Mutations in an antibody Fv against the protease Prp

The target is the ribosomal processing cysteine protease Prp from Bacillota.

Target sequence: MIKITIFKDRNGYIERYKVSGHAGYGIKGKDIVCAAVSALAQTTLISLVEVCDLPENKIDYVLDEEKGVLDVTLSKTIDISIRTKTEIVLKTLEVGIKSILEGYPEYITLKYREV

Starting Fv, numbered sequentially along each chain: VH: QITLKESGPTLVKPTQTLTLTCTVSGFSVKNKQINWIRQPPGKALEWLGVIWLGDRKRYNAAFMSRLTITKDNSKNQVVLTMNNMDPVDTATYYCARIGLSGDVLGRAYWGQGTLVTVSS VL: DIQMTQSPSSLSASVGDRVTITCKASQDISNYLAWYQQKPGKAPKLLIYDASNRATGVPDRFSGSGYGTDFTFTISSLQPEDIATYFCQQYYYKQQTFGQGTKLEIK

In silico complex, binder last:
């Protein structure tokens, strides 16, 4: 079971997303979901820096490939011009995860937490 | 305990290539950002560049033509290579992990630095 | 490139004094400004980030303020161990830049 948690502040801004867990290898459908989630989550992290111009030192991440963990946290205080861009990218991640969930509900869960 | 340590030659001749290694303990370099920053004697710090997720990197435009930063994840090391050294490149070189966001507790970890002298 | 201009370049004060150092950015950097302390022969130590937040473990006598282009760093009551060079750093733009530093001495 792949677990995705999206953390929103009280204003609805996404401040953190966490992906964890492994799909069982060799089971049809699980490998595809794992690859899709990994590509989406990592592309989101890269885009926050390279597309949104968020400085590398204003974002924290933990990647544990053995446990299938990617945990990404943004600063609570981001300039409005950068925040406008990062929210578009983070909401695109949310859309992508929901689309995967619709097609593969047995392999993926999505939770929301308030921070 | 988080530590970073710079190692490499302390004396380099003009036109030679400098190679410095940052050895990290207490966290994995494979997915954490590492900066290289130098300080000429008595002068301001100069940011050289950063390496982060995978082999993604960004360089100070003033140095990018002669600067390369790479990782060796198996040794938990980050390597700085700087071509065509000149006496003006004499400086203390630091590697650092710097978190400057309000959400991540504002933590910075610097190596002790290594002085590199460029002279005949 | 964004230039960071510090004032003064050096400063002499007595134990217990209030010390103020300023940093001016050549362009608007929002609050993306840090202050560092550097003692001779040592790596820099982060004191203040995002203009006004103290880094972990930094004493209350150190503070910062400002937004946009004009920033202030204050030591409310100077201690003997505060002898160091202090400098600012901007990280709003991709090309990070540092101020030239302010050398602080005790009378």
């Amino acid at each position: 079971m792949i677990k995705i948690t999206i953390f929103k502040d009280r204003n609805g801004y996404i401040e953190r997303y966490k992906v964890s867990g492994h799909a069982g290898y060799g089971i049809k459908g699980k490998d595809i979901v794992c690859a899709a989630v990994s590509a989406l989550a990592q592309t989101t992290l890269i885009s926050l820096v390279e597309v949104c111009d968020l400085p590398e030192n204003k974002i924290d991440y933990v990647l544990d490939e053995e446990k299938g963990v990617l945990d990404v946290t943004l600063s609570k205080t981001i300039d409005i011009s950068i925040r406008t861009k990062t929210e578009i990218v983070l909401k695109t991640l949310e859309v992508g995860i929901k689309s995967i969930l619709e097609g593969y509900p047995e392999y993926i869960t999505l939770k929301y937490r308030e921070v | 305990q988080i530590t970073l340590k710079e190692s490499g030659p302390t004396l380099v001749k003009p036109t030679q290539t400098l190679t410095l290694t940052c050895t990290v303990s207490g966290f994995s370099v494979k997915n954490k950002q590492i900066n290289w920053i130098r300080q000429p004697p008595g002068k301001a710090l100069e940011w050289l560049g950063v390496i982060w997720l995978g082999d993604r990197k960004r360089y100070n435009a003033a140095f990018m033509s002669r600067l390369t930063i790479t990782k060796d994840n198996s040794k938990n090391q980050v390597v700085l290579t700087m071509n065509n050294m000149d006496p003006v490149d004499t400086a203390t070189y630091y590697c650092a992990r710097i978190g400057l966001s309000g959400d991540v507790l504002g933590r910075a970890y610097w190596g002790q630095g290594t002085l590199v002298t460029v002279s005949s | 490139d964004i230039q960071m201009t510090q004032s003064p370049s050096s400063l002499s004060a007595s134990v217990g004094d209030r010390v103020t150092i300023t940093c001016k950015a050549s362009q608007d950097i929002s609050n993306y400004l840090a202050w560092y302390q550097q003692k001779p022969g040592k790596a820099p130590k982060l004191l203040i980030y995002d203009a006004s937040n103290r880094a972990t473990g930094v004493p209350d006598r150190f503070s910062g303020s400002g937004y946009g282009t004009d920033f202030t760093f204050t030591i409310s009551s100077l201690q003997p161990e505060d002898i160091a060079t202090y400098f600012c750093q901007q990280y709003y733009y991709k090309q990070q830049t540092f101020g030239q530093g302010t050398k602080l001495e005790i009378k």

Every structure and binding outcome here is computed, not measured.

Round 1 makes VH I98V and VL D50G in the starting design, our initial running best. In terms of predicted binding, the pair makes the binder inferior. VL Asp50 forms a salt bridge with target Lys58, whereas glycine has no charge to offer and only grazes target Thr77. VH residue 98 brushes target Asn57 either way. The lost charge pair is a plausible cause, though neither mutation is tested alone.

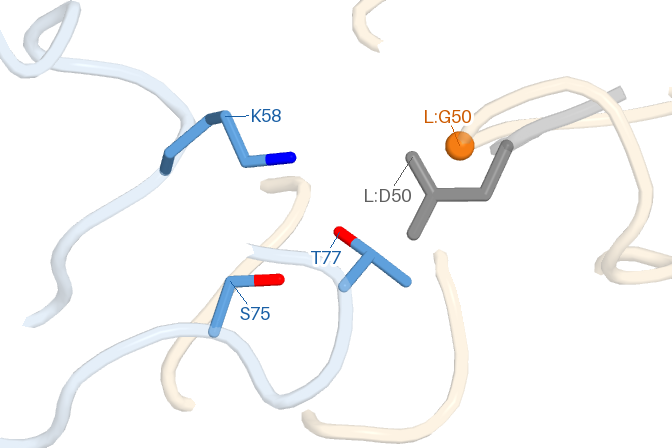
VL D50G near target Lys58, Ser75 and Thr77, with the old side chain in gray, the new in orange and target residues in blue. Here and below, any dashes link polar atoms that lie close in one sampled model; only those that persist from model to model count as bonds in the text.

If the binder is given VH K32H, VH Q33I and VL Y91Q in round 2, it is predicted to bind worse. VH His32 loses the lysine's salt bridge to target Asp60 and its hydrogen bond to the target Tyr61 backbone. VH Ile33 adds packing against Tyr61, and VL residue 91 moves from target Lys58 to Asn57. VL Lys94 also loses its salt bridge to target Asp53, so two broken charge pairs may outweigh the gains.

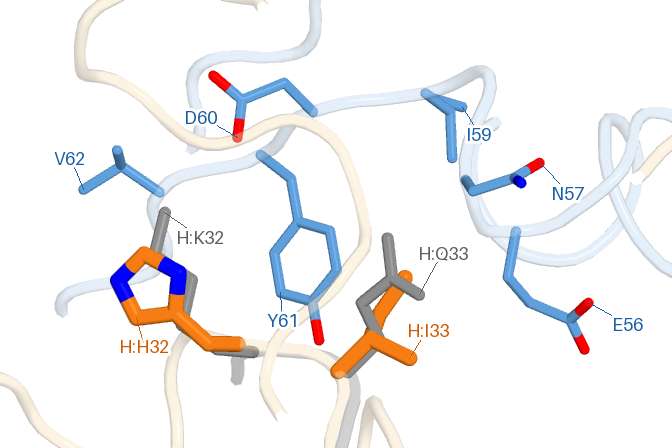
VH Q33I and K32H with target Glu56, Asp60 and Tyr61.

Round 3 combines VH Q33R, R56L and D103S, and the expected effect on affinity is severely detrimental. The original residues touch target Glu56, Ile46 and Lys76 respectively, and VH Arg56 also pairs with target Glu50. The variant cannot be placed reliably on the target, so there are no new contacts to explain the drop.

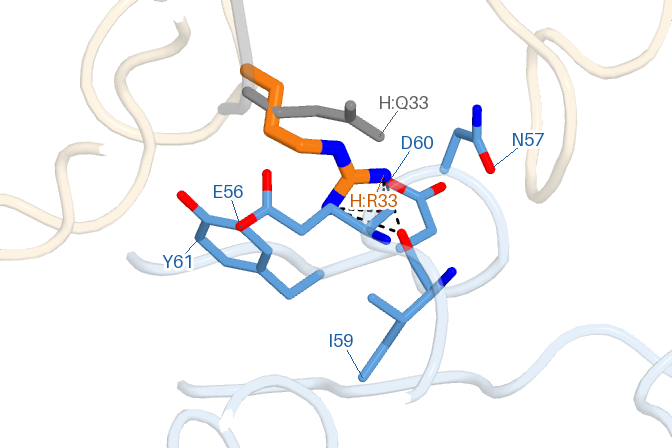
VH Q33R with target Glu56, Ile59 and Tyr61.

On the round 4 prediction, VH L100A with V104H would make binding about the same. VH Leu100 rests against target Asn57 and shares a backbone hydrogen bond with it, while alanine hardly reaches it. VH residue 104 only skims target Asp60 in either form. The leucine's contacts seem dispensable, and the running best is unchanged.

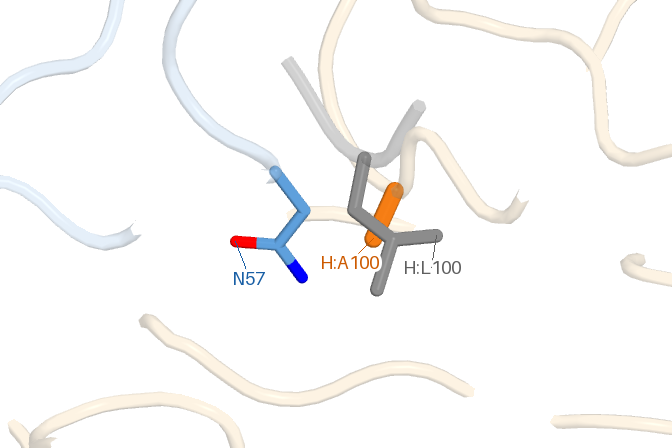
VH L100A beside target Asn57.

Round 5 enters VH N31D and VL S30P, with a predicted effect that is neutral for binding. VH Asp31 gives up the asparagine's hydrogen bond to the target Leu63 backbone. Meanwhile VL Pro30 settles against target Asp79, and VL Tyr32 gains a hydrogen bond to that residue. Small losses and gains may cancel, and neither mutation is kept.

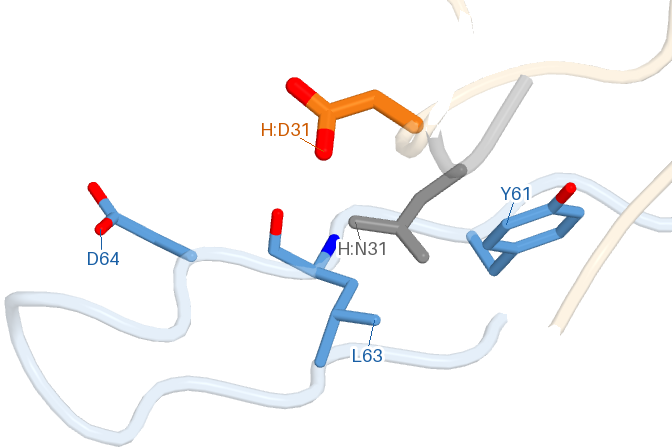
VH N31D with target Tyr61, Leu63 and Asp64.

In round 6 the VH G102P variant is set against the running best, and its modelled binding is indistinguishable. The glycine just grazes target Ser75. Proline lays its ring against target Thr77, and VH Ser101 gains a hydrogen bond to Ser75. These additions apparently count for little, so the starting design stays.

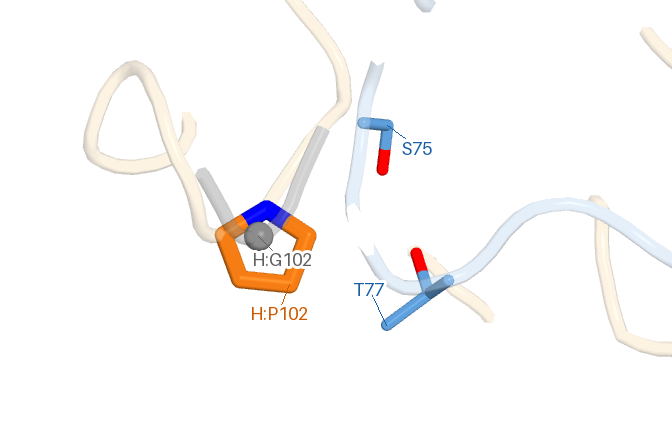
VH G102P with target Ser75 and Thr77.

Round 7 tries VH W52L, which is predicted to make the binder far inferior to the running best. VH Trp52 covers target Leu45, Ile46 and Val49 on a helix, along with Glu56 and Tyr61. No trustworthy pose emerges for the variant, but leucine is probably too small to replace a broad indole ring on this largely hydrophobic surface.

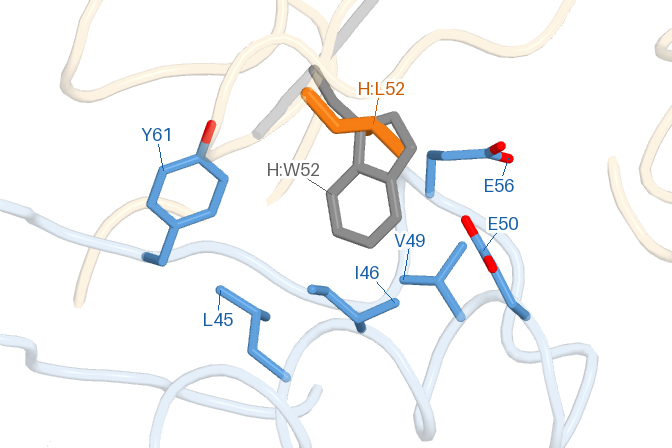
VH W52L with target Leu45, Ile46, Val49 and Tyr61.

Given VH L53F in round 8, the binder is expected to bind better. Phenylalanine keeps the leucine's packing against target Leu45, Ile46 and Tyr61, keeps the backbone hydrogen bond to Tyr61, and also reaches target Gln42. The larger, flat side chain probably covers more of the patch where helix and strand meet. This variant becomes the running best.

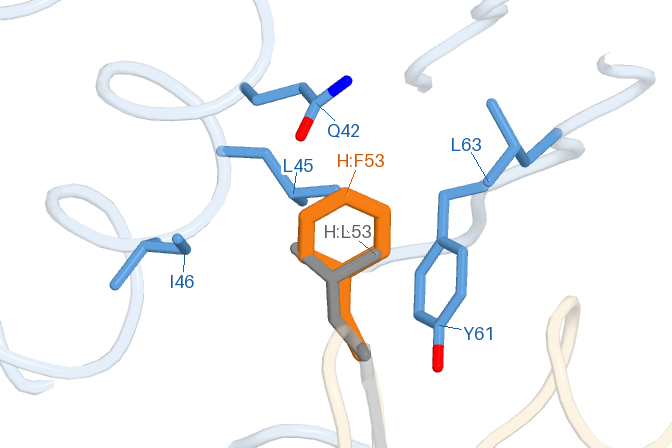
VH L53F with target Gln42, Leu45, Ile46 and Tyr61.

Round 9 adds VH Q33F and G102P, and the computed effect on affinity is strongly beneficial. VH Gln33 lies against only target Glu56, while phenylalanine also meets Val49, Ile59 and Tyr61. Glu56 loses its salt bridge with VH Arg58 but gains a hydrogen bond from VH Asn35. VH Pro102 has no persistent contact here and was neutral alone in round 6. That suggests added hydrophobic burial as the reason, although Q33F is never tested separately. Both mutations carry forward.

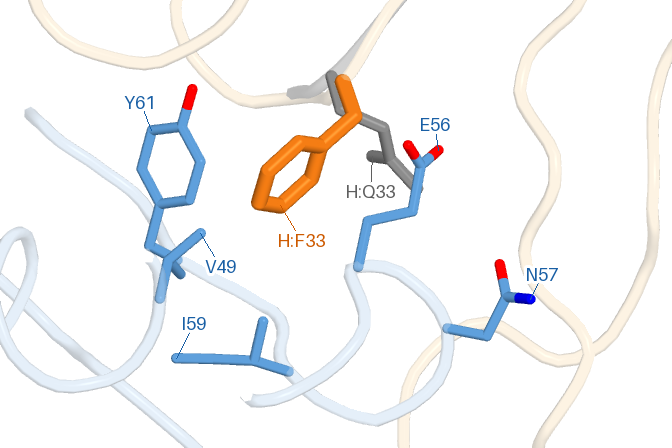
VH Q33F with target Val49, Glu56, Ile59 and Tyr61.

On the round 10 prediction, VH I98G, L105G and R107F, all in CDR-H3, would make binding stronger. The new residues touch the target lightly at most, and the packing of VH Leu105 against target Asp60 is lost. The gains appear elsewhere in the loop: VH Pro102 now lies against target Lys58 and makes a backbone hydrogen bond to Ser75, and VH Asp103 meets target Lys76. The glycines may let the loop reseat, but the three mutations cannot be separated. All join the running best.

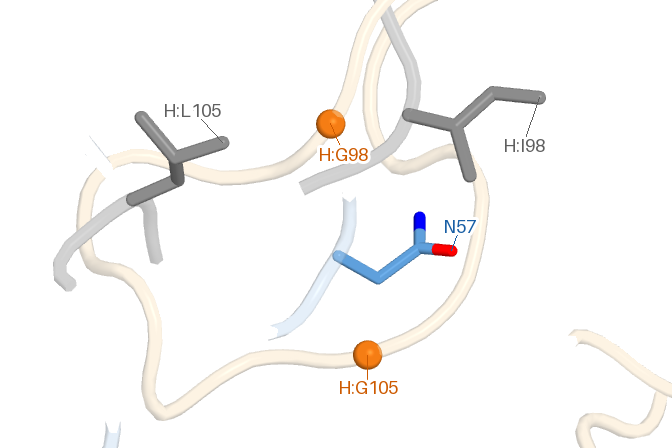
VH L105G and I98G near target Asn57, with the old binder laid onto the new pose.

Round 11 enters VH G54M and D103S, and the modelled effect is neutral for binding. VH Asp103 has hydrogen bonds to target Ser75 and the Lys76 backbone, plus a salt bridge to Lys76, and serine keeps none of them. VH Met54 adds only glancing contact with target Gln42, Leu63 and Glu65. Either those polar bonds are worth little, as is common when water competes, or methionine compensates. Neither mutation is kept.

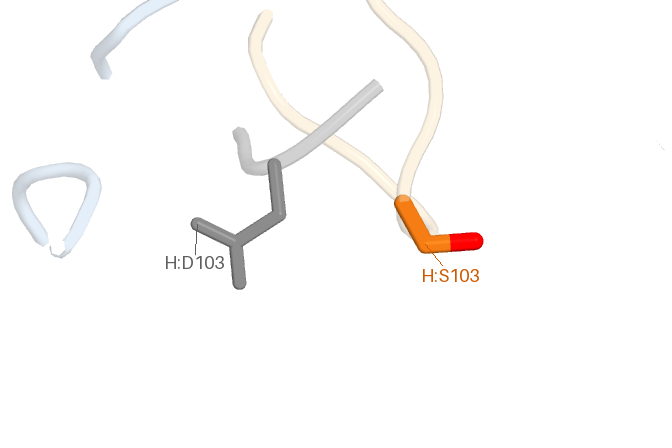
VH D103S with the old binder laid onto the new pose and no target residue near enough to draw.

In round 12 the VH N31V and P102E variant is compared with the running best, and its predicted binding is inferior. VH Pro102 by now sits against target Lys58, Ile59, Asp60, Thr73, Leu74 and Ser75. Glutamate holds none of these, and neighboring VH Asp103 lets go of target Lys76, though VH Leu100 takes over part of the surface. VH Val31 cannot make the asparagine's hydrogen bond to the target Leu63 backbone. Either loss could contribute.

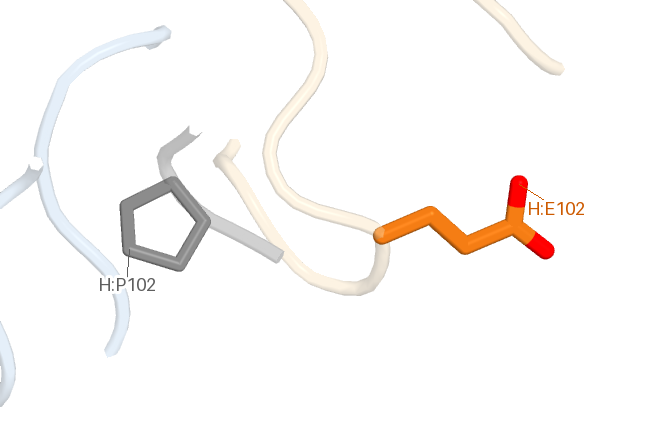
VH P102E with the old binder superposed on the new pose and no target residue within drawing range.

Round 13 brings VH W52V and F107T, which in terms of computed binding leave the binder far inferior. VH Val52 loses all of the tryptophan's packing against target Leu45, Ile46, Val49, Glu50 and Tyr61, and VH Phe33 slips off Val49. VH Thr107 gives up only faint contacts with target Glu56 and Asn57. Together with round 7, this suggests that a smaller aliphatic residue at VH position 52 leaves the helix uncovered.

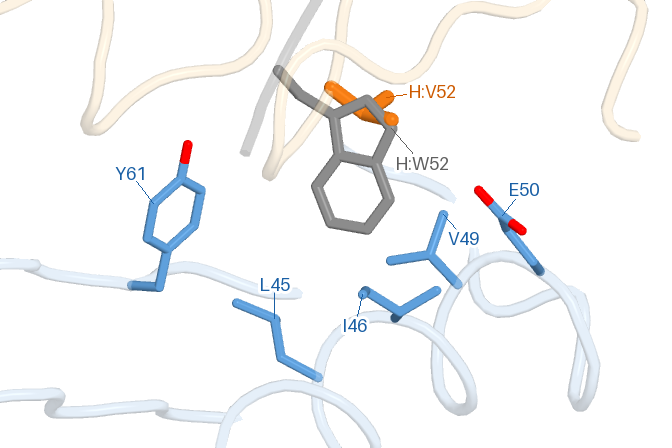
VH W52V with target Leu45, Ile46, Val49, Glu50 and Tyr61.

If the binder receives VH N31I, VH D103Y and VL Y92R in round 14, it is predicted to bind worse. VH Ile31 lacks the hydrogen bond to target Leu63. VH Tyr103 trades the bonds to target Ser75 and Lys76 for one to Lys58, and VH Pro102 loses part of its packing. VL Arg92 still touches target Ile82 but drops the tyrosine's hydrogen bonds to Asp79 and Ser81. With losses at three sites, no single cause stands out.

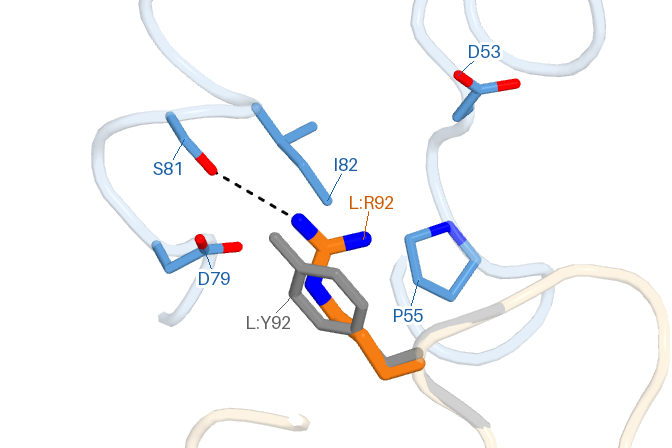
VL Y92R with target Asp79, Ser81 and Ile82.

Round 15 makes VL Y32F alone, with no effect on affinity expected. Removing the hydroxyl costs a hydrogen bond to the target Asp79 backbone, but the ring stays against target Pro55 and Lys58 and picks up Ile78. The ring therefore seems to be enough here. The running best keeps its tyrosine.

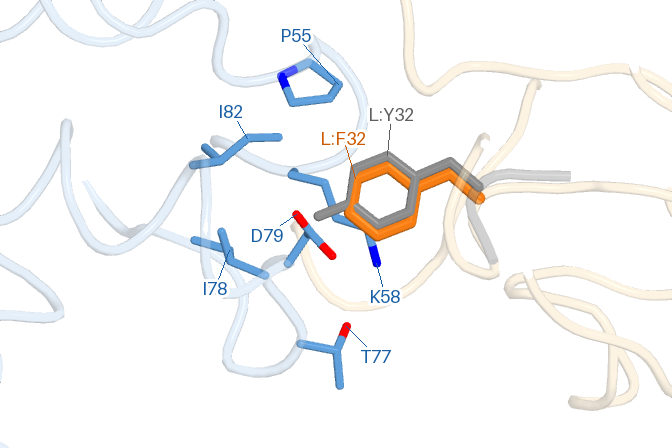
VL Y32F with target Pro55, Lys58, Ile78 and Asp79.

On the round 16 prediction, VH W52Y, VH P102S and VL S30G would make binding weaker. VH Tyr52 keeps target Val49 and Glu50 and hydrogen bonds to the latter, but no longer covers Leu45, Ile46 or Tyr61. VH Ser102 loses the proline's contacts, and VL Gly30 loses the serine's hydrogen bond to target Asp79. The drop is milder than in the variants with leucine or valine at VH position 52, so an aromatic ring may partly substitute for tryptophan.

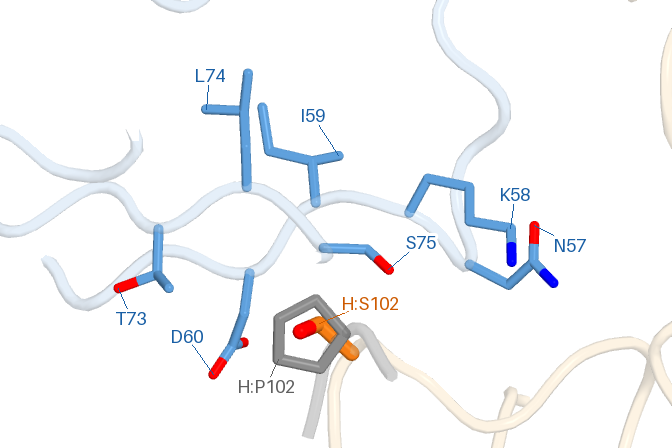
VH P102S with target Lys58, Ile59, Asp60, Thr73, Leu74 and Ser75.

Round 17 enters VH G105K and G106L, with a predicted effect that is unfavorable for binding. VH Gly106 makes a backbone hydrogen bond to target Asn57, which leucine replaces with simple packing, while VH residue 105 only brushes Asn57 either way. VH Pro102 comes off target Lys58, Ile59 and Asp60 as VH Leu100 moves in. Side chains at these glycine positions probably push the loop into a less suitable shape.

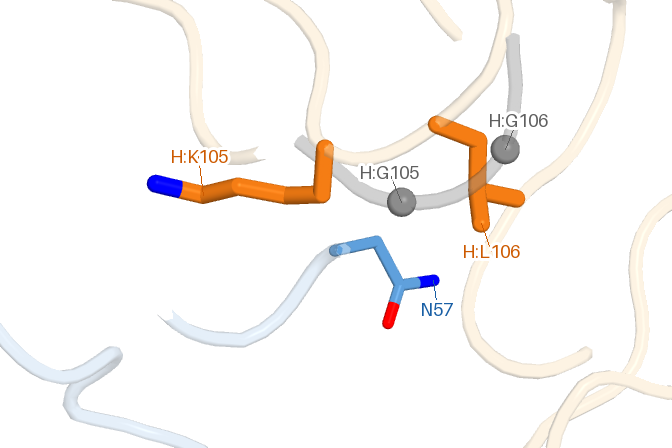
VH G106L and G105K beside target Asn57.

The best design overall is the one from round 10, predicted to bind far better than the start. It carries VH Q33F, L53F, I98G, G102P, L105G and R107F, with VL unchanged.

Final sequence: VH: QITLKESGPTLVKPTQTLTLTCTVSGFSVKNKFINWIRQPPGKALEWLGVIWFGDRKRYNAAFMSRLTITKDNSKNQVVLTMNNMDPVDTATYYCARGGLSPDVGGFAYWGQGTLVTVSS VL: DIQMTQSPSSLSASVGDRVTITCKASQDISNYLAWYQQKPGKAPKLLIYDASNRATGVPDRFSGSGYGTDFTFTISSLQPEDIATYFCQQYYYKQQTFGQGTKLEIK

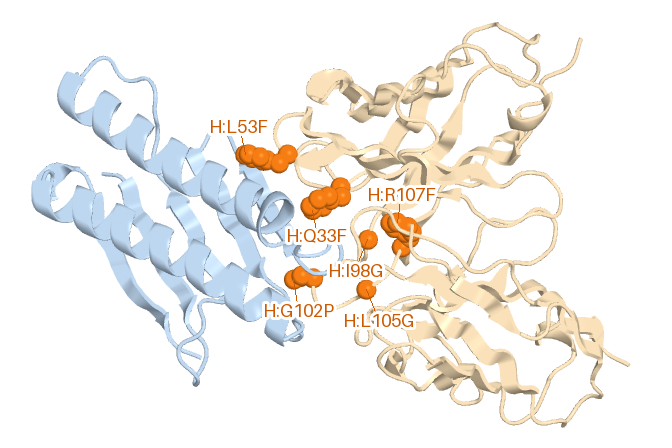
The whole final complex, with the target in pale blue, the binder in pale orange and side chains that differ from the start as orange spheres.

Above all, the predictions favor large aromatic side chains over the target patch of Leu45, Ile46, Val49, Ile59 and Tyr61. That means tryptophan at VH 52 and phenylalanine at VH 53, each supported by a single mutation, and probably phenylalanine at VH 33. In CDR-H3 they favor VH Pro102 against target residues 58 to 60 and 73 to 75, with glycines at VH 98, 105 and 106, although this evidence comes from combined mutations.

Around that core, the favored design matches the target's charges: VH Lys32 with Asp60, VH Arg56 with Glu50, VL Asp50 with Lys58 and VL Lys94 with Asp53. It also keeps hydrogen bonding side chains at VH Asn31 and VL Tyr92, while VH Asp103 and the hydroxyl of VL Tyr32 look replaceable. The predictions argue against shrinking VH Trp52 and, less firmly, against replacing VH Pro102, adding bulk at VH 105 and 106 together, or stripping away those charge pairs.